Q: Which surface of the target does this nanobody cover? The target is the enamine deaminase RidA from Albimonas.

Target sequence: MREGITPPGMAHYRAYRFTPAIRAGGLLHLSGQLGLVSLTPPELAQGAAGQIAAAFDLQAQVLKEAGRGWEAVVEIMSFHVAGPEGGLPQQMPLMMAALGERFAEPCPAWTAVEVAGLALPGALVEIRMVALA

Starting nanobody: QVQLQESGGGLVQAGGSLRLSCTASGRFTGFVSVGWFRQAPGKEREFVATVRTYNGKTDYADSVKGRFTISRDNAKNTVYLQMNSLKPEDTAVYYCAAGLGTGSRSAEKYNYWGQGTQVTVSS

The two are predicted to dock like this:
Amino acid sequence: MREGITPPGMAHYRAYRFTPAIRAGGLLHLSGQLGLVSLTPPELAQGAAGQIAAAFDLQAQVLKEAGRGWEAVVEIMSFHVAGPEGGLPQQMPLMMAALGERFAEPCPAWTAVEVAGLALPGALVEIRMVALA
Amino acid sequence: QVQLQESGGGLVQAGGSLRLSCTASGRFTGFVSVGWFRQAPGKEREFVATVRTYNGKTDYADSVKGRFTISRDNAKNTVYLQMNSLKPEDTAVYYCAAGLGTGSRSAEKYNYWGQGTQVTVSS
Repeated sequence: MREGITPPGMAHYRAYRFTPAIRAGGLLHLSGQLGLVSLTPPELAQGAAGQIAAAFDLQAQVLKEAGRGWEAVVEIMSFHVAGPEGGLPQQMPLMMAALGERFAEPCPAWTAVEVAGLALPGALVEIRMVALA
Repeated sequence: QVQLQESGGGLVQAGGSLRLSCTASGRFTGFVSVGWFRQAPGKEREFVATVRTYNGKTDYADSVKGRFTISRDNAKNTVYLQMNSLKPEDTAVYYCAAGLGTGSRSAEKYNYWGQGTQVTVSS
């Protein structure tokens, strides 16, 4: 049995044919989140640091809806696009700061990759997570 | 490489208003929070206000809530602290601070600091 987790502000995700998180098999599988400060209409945060922070804020809402917090996160995958401020190497210190602010030791497993683009023009980062249910 | 410059301090009568400005030599887009702290003689530096640059969310110390307003002008790369209904207890050196974290009442969470601007409120 699997359970969908949808915060109140993410009901429109159903129309996109995916769910903010799925609880199954003792885990939460969180969909990737872009660095958005508004979901309807979608509005990106300004700059890489802002988009990283906004993406984490959206994941925090999903975790909270599932009854969890940062301490439950076991894995992060982040996808980065080169922009005016540079690509993944320039965004790496910003990601490390965001992780250090949110996660106590041990830090989650983490893979970061640079990609050619994300679903929304101007998006610089997308962050997905797996957490304990 | 980023330098923060406060301005707008001065002497004001109780009940009056002042507007402080904080301008960065670089762009604020590298920071996720900008805040104001103050330090009166013989006291520890205390939190006044903070704004998250990316979404505009604010937080205020209880002692200033309703009297002070923090705001950002992205076009001018400037953060403001509007201080109304000033009291002698607001007398302090006011510091602008910027950080890579999402904003905190704790000064240690801010990475860059200005030199401070004096605000003196006479009774």

A: It covers a mostly helical patch, where the target's small A49, G50, A53 and A54 lie beside the acidic D57, and it also reaches target Q46 and E101. Numbering runs sequentially along each chain, with no antibody scheme. Every structure and outcome here comes from a prediction model, and nothing has been measured.

Q: What does the binder swap N55K do?

A: N55, in CDR2, only grazes target V37 and D57. Computed binding goes down sharply. The model cannot place this candidate reliably, and such faint original contacts do not explain why.

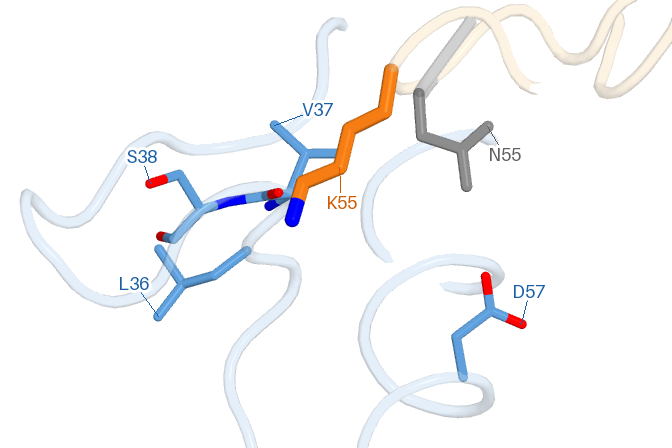
N55K is overlaid on the parent pose near target V37 and D57, with the old side chain gray, the new one orange and target residues blue. These views use one predicted model apiece and draw its polar contacts as dashes; only those that persist from model to model count as bonds in the text.

Q: And R52K, in the same loop?

A: Binder R52 forms a salt bridge with target D57. The candidate underperforms in silico. Lysine keeps the charge but makes no lasting contact, perhaps because it lacks arginine's reach and forked, hydrogen-bonding tip.

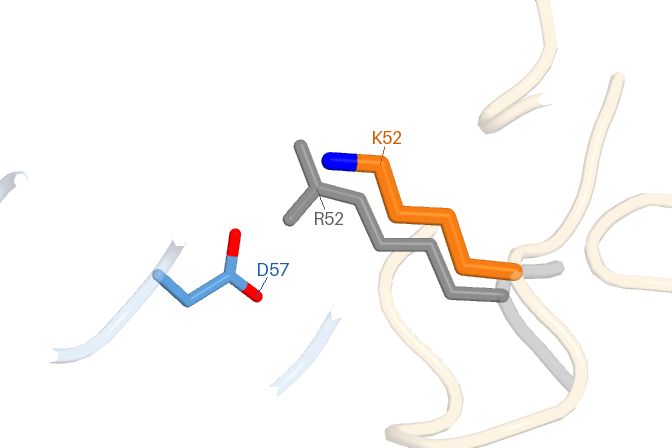
R52K is shown with target D57.

Q: What about G103S in CDR3?

A: Binder G103 has no stable contact with the target. Serine comes out behind in the prediction, with no dependable pose. Contacts offer no explanation, though the loop may need glycine's backbone freedom.

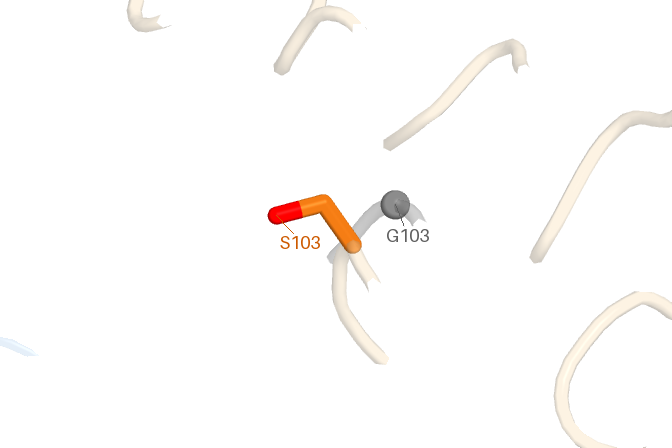
G103S is shown with no target residue close enough to draw.

Q: How does V32F fare?

A: V32, in CDR1, rests against target A49. The swap is expected to reduce affinity greatly. No convincing complex emerges, possibly because an aromatic ring cannot fit so close to the helix.

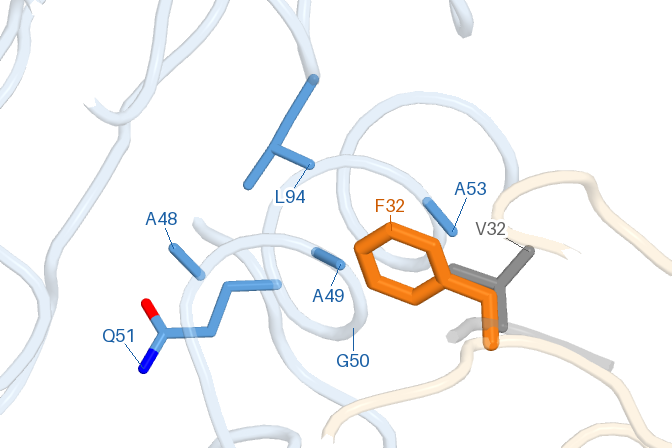
V32F is overlaid on the parent pose near target A49, G50, A53 and L94.

Q: Suppose T29R/R52K/Y54R come together?

A: Binder T29 leans on target Q46, and R52 pairs with target D57. Binder Y54 covers target G50, A53 and A54 and hydrogen-bonds to D57. This candidate comes out far behind in the prediction, and its placement is uncertain. R52K is unfavorable alone, but the roles of the two new arginines cannot be separated.

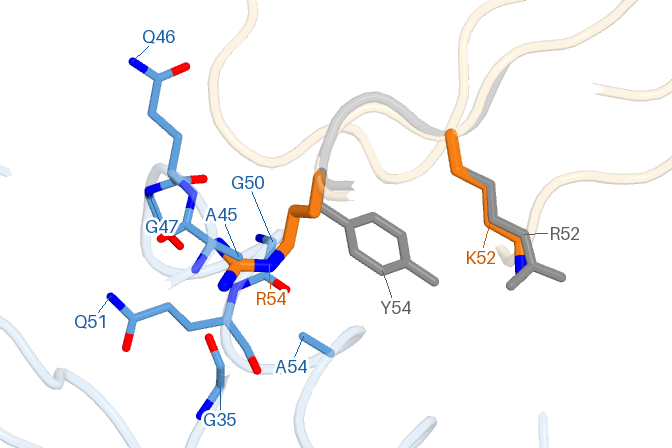
Y54R and R52K are overlaid on the parent pose near target Q46, G50 and A54.

Q: What happens with G30H/N55S/L100F?

A: All three binder residues make glancing contacts: G30 with target A49, N55 with V37 and D57, and L100 with L94 and A97. Computed binding goes down steeply, and no pose is trustworthy. The two added rings might crowd the interface, but no single swap can be blamed.

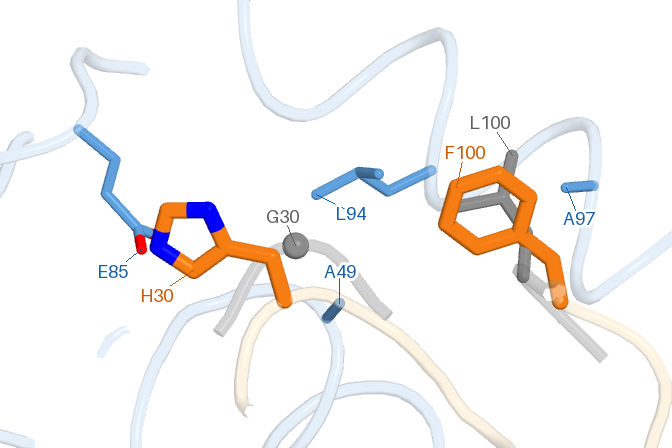
L100F and G30H are overlaid on the parent pose near target A49, E85, L94 and A97.

Q: And V32I?

A: This adds just one carbon to the valine lying on target A49. It underperforms badly in silico, with no reliable placement. Together with V32F, that suggests a tight limit on size.

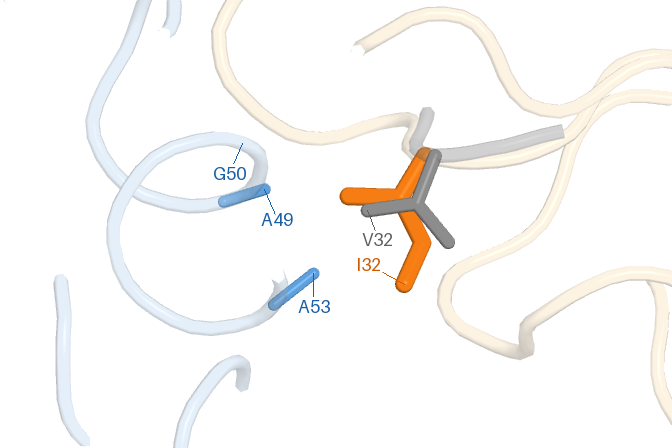
V32I is shown with target A49, G50 and A53.

Q: What does G101A do in CDR3?

A: Binder G101 brushes target E101. The swap is expected to enhance affinity, and it enters the parent sequence. Alanine touches E101 just as lightly, so contacts do not explain the gain; it may steady the loop by restricting the backbone.

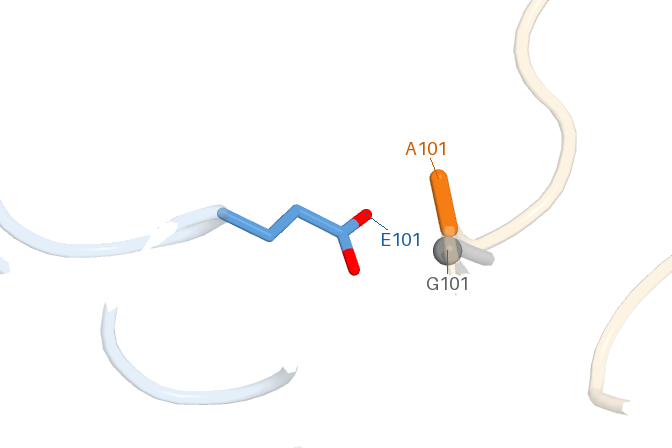
Binder G101A is shown with target E101.

Q: How about T29S/Y54V/T102K?

A: Binder T29 meets target Q46, Y54 covers the small helix residues and bonds to target D57, and T102 hydrogen-bonds to target E101, partly through backbone. Computed binding goes far down, leaving no credible pose. Valine lacks tyrosine's ring and hydroxyl, and lysine may fit poorly despite its complementary charge, but their effects are entangled.

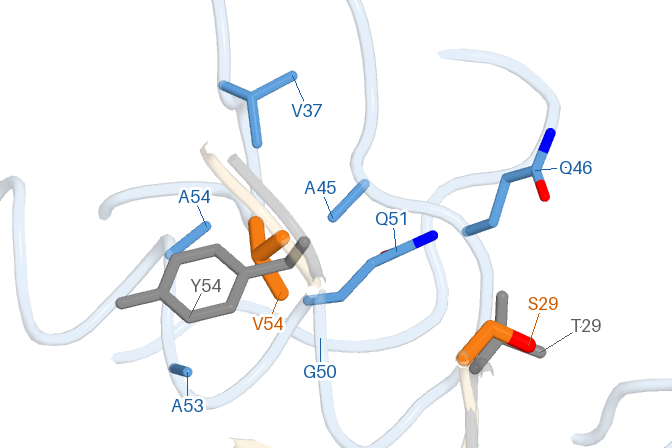
Y54V and T29S are overlaid on the parent pose near target Q46, G50, A53 and A54.

Q: And R27K/Y54V/T102N?

A: R27, in CDR1, skims target E85, while binder Y54 and T102 engage target D57 and E101 as before. The candidate falls far behind in the prediction and cannot be placed with confidence. Y54V is shared with the previous candidate, but both also replace binder T102, so either loss could matter.

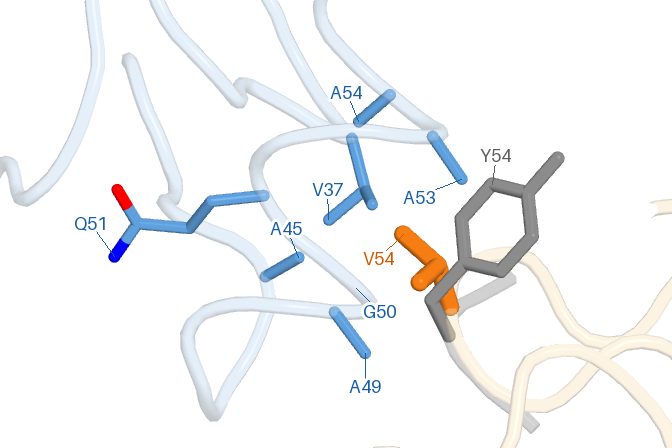
Y54V is overlaid on the parent pose near target V37, G50, A53 and A54.

Q: What comes of G30N/S33T/S106R?

A: Binder G30 grazes target A49, while S33 in CDR1 and S106 in CDR3 have no persistent target contact. This candidate outperforms the parent sequence in silico, and all three swaps carry forward alongside G101A. N30 lightly touches target A49 and E85, while T33 and R106 still make no steady contact. Loop shape or extra positive charge toward an acidic site might help, but the credit belongs to the set.

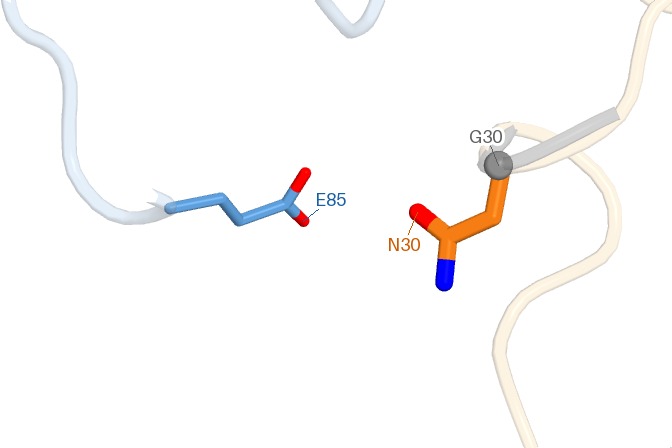
G30N is shown with target E85.

Q: What does L100R do on that background?

A: Binder L100, in CDR3, now sits against target L94 and A97. The swap is expected to reduce affinity. Arginine still lies on both, and binder T29 gains a hydrogen bond to target E85. The likely cost is placing a charge on a hydrophobic patch.

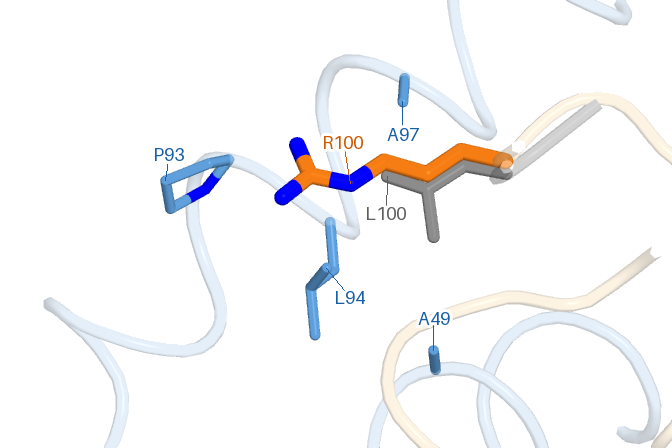
L100R is shown with target A49, P93, L94 and A97.

Q: And L100K?

A: This replaces the same leucine on target L94 and A97. Computed binding goes down sharply. Lysine keeps both contacts, and binder R52 regains a salt bridge to target D57 that the parent sequence has lost. Again, the patch seems to prefer an uncharged partner.

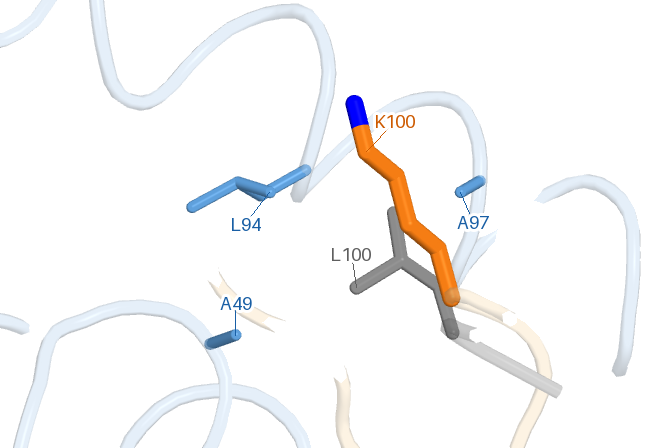
L100K is shown with target A49, L94 and A97.

Q: What about R52G?

A: In the current parent sequence, binder R52 only brushes target D57. Glycine underperforms severely in silico and yields no dependable pose. So light a contact hardly explains that; considering R52K too, arginine may help by supporting the loop as well as through charge.

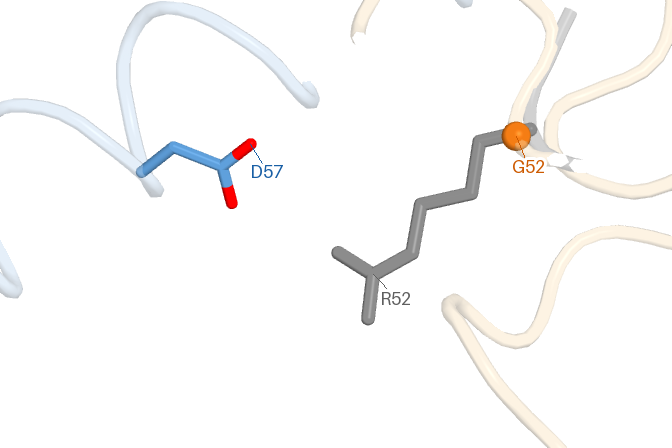
R52G is overlaid on the parent pose beside target D57.

Q: How does V32I behave in this parent sequence?

A: Binder V32 now nestles against both target A49 and A53. Isoleucine again comes out far behind in the prediction. It retains only A49, as though the extra carbon prevents close seating on the helix.

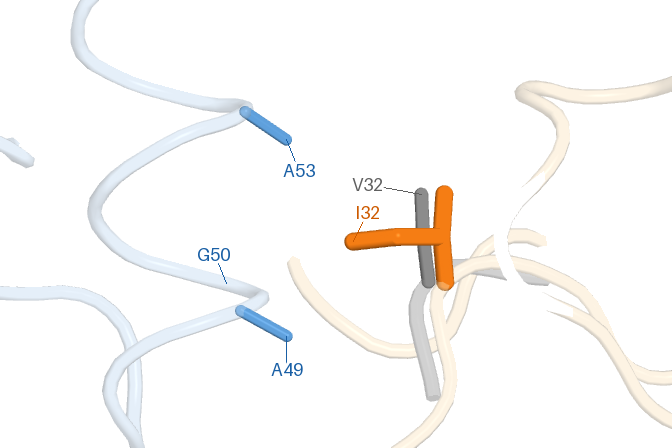
V32I is shown beside target A49, G50 and A53.

Q: And Y54L?

A: Binder Y54 spans target V37, G50, A53, A54 and D57, hydrogen-bonding to the last. Leucine is expected to reduce affinity greatly. The nanobody adopts a different pose, with L54 against target R102, F103 and A104. This suggests that tyrosine's flat ring and hydroxyl anchor it in a way hydrophobicity alone cannot.

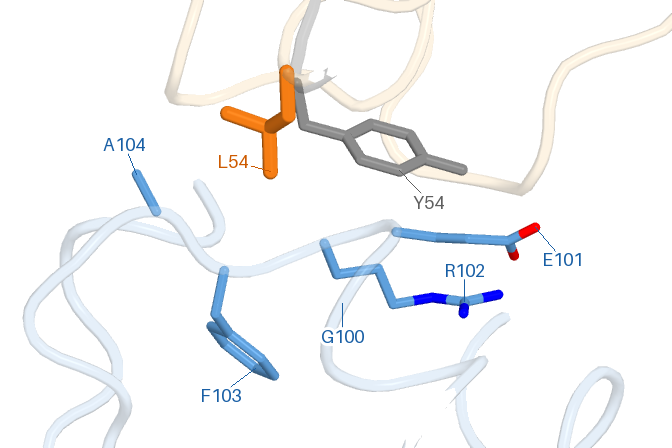
Y54L is shown near target R102, F103 and A104, with the parent overlaid on the new pose.

Q: Which design is best overall?

A: It carries G30N/S33T/G101A/S106R and comes out far ahead of the start in the prediction, with moderate confidence in the modelled interface.

Its sequence is: QVQLQESGGGLVQAGGSLRLSCTASGRFTNFVTVGWFRQAPGKEREFVATVRTYNGKTDYADSVKGRFTISRDNAKNTVYLQMNSLKPEDTAVYYCAAGLATGSRRAEKYNYWGQGTQVTVSS

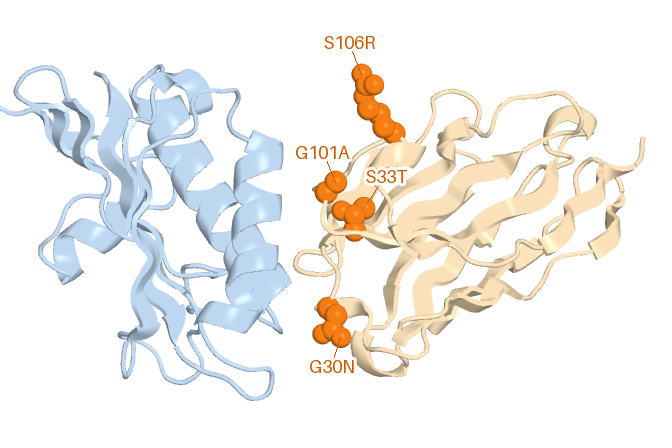
The final complex shows the target in pale blue and the binder in pale orange, with side chains changed from the start as orange spheres.

Q: What does this target want from a binder?

A: The predictions favor a close fit over its small helix residues, with polar partners for the surrounding acids. On the binder, that means tyrosine at 54 to cover the helix and bond to target D57, compact valine at 32 against target A49 and A53, and nonpolar leucine at 100 on target L94 and A97. Arginine is preferred at 52, even when its contact is light.

In the final model, binder T102 also hydrogen-bonds to target E101 and R102, binder R27 forms a salt bridge with target E85, and binder T29 rests on target Q46, although no lone swap tests these three.

The swaps to avoid, by these predictions, add bulk at binder position 32, put positive charge at 100 or lysine at 55, or replace R52, Y54 or G103. The computed gains come from positions with little or no target contact, with the central side chains left intact.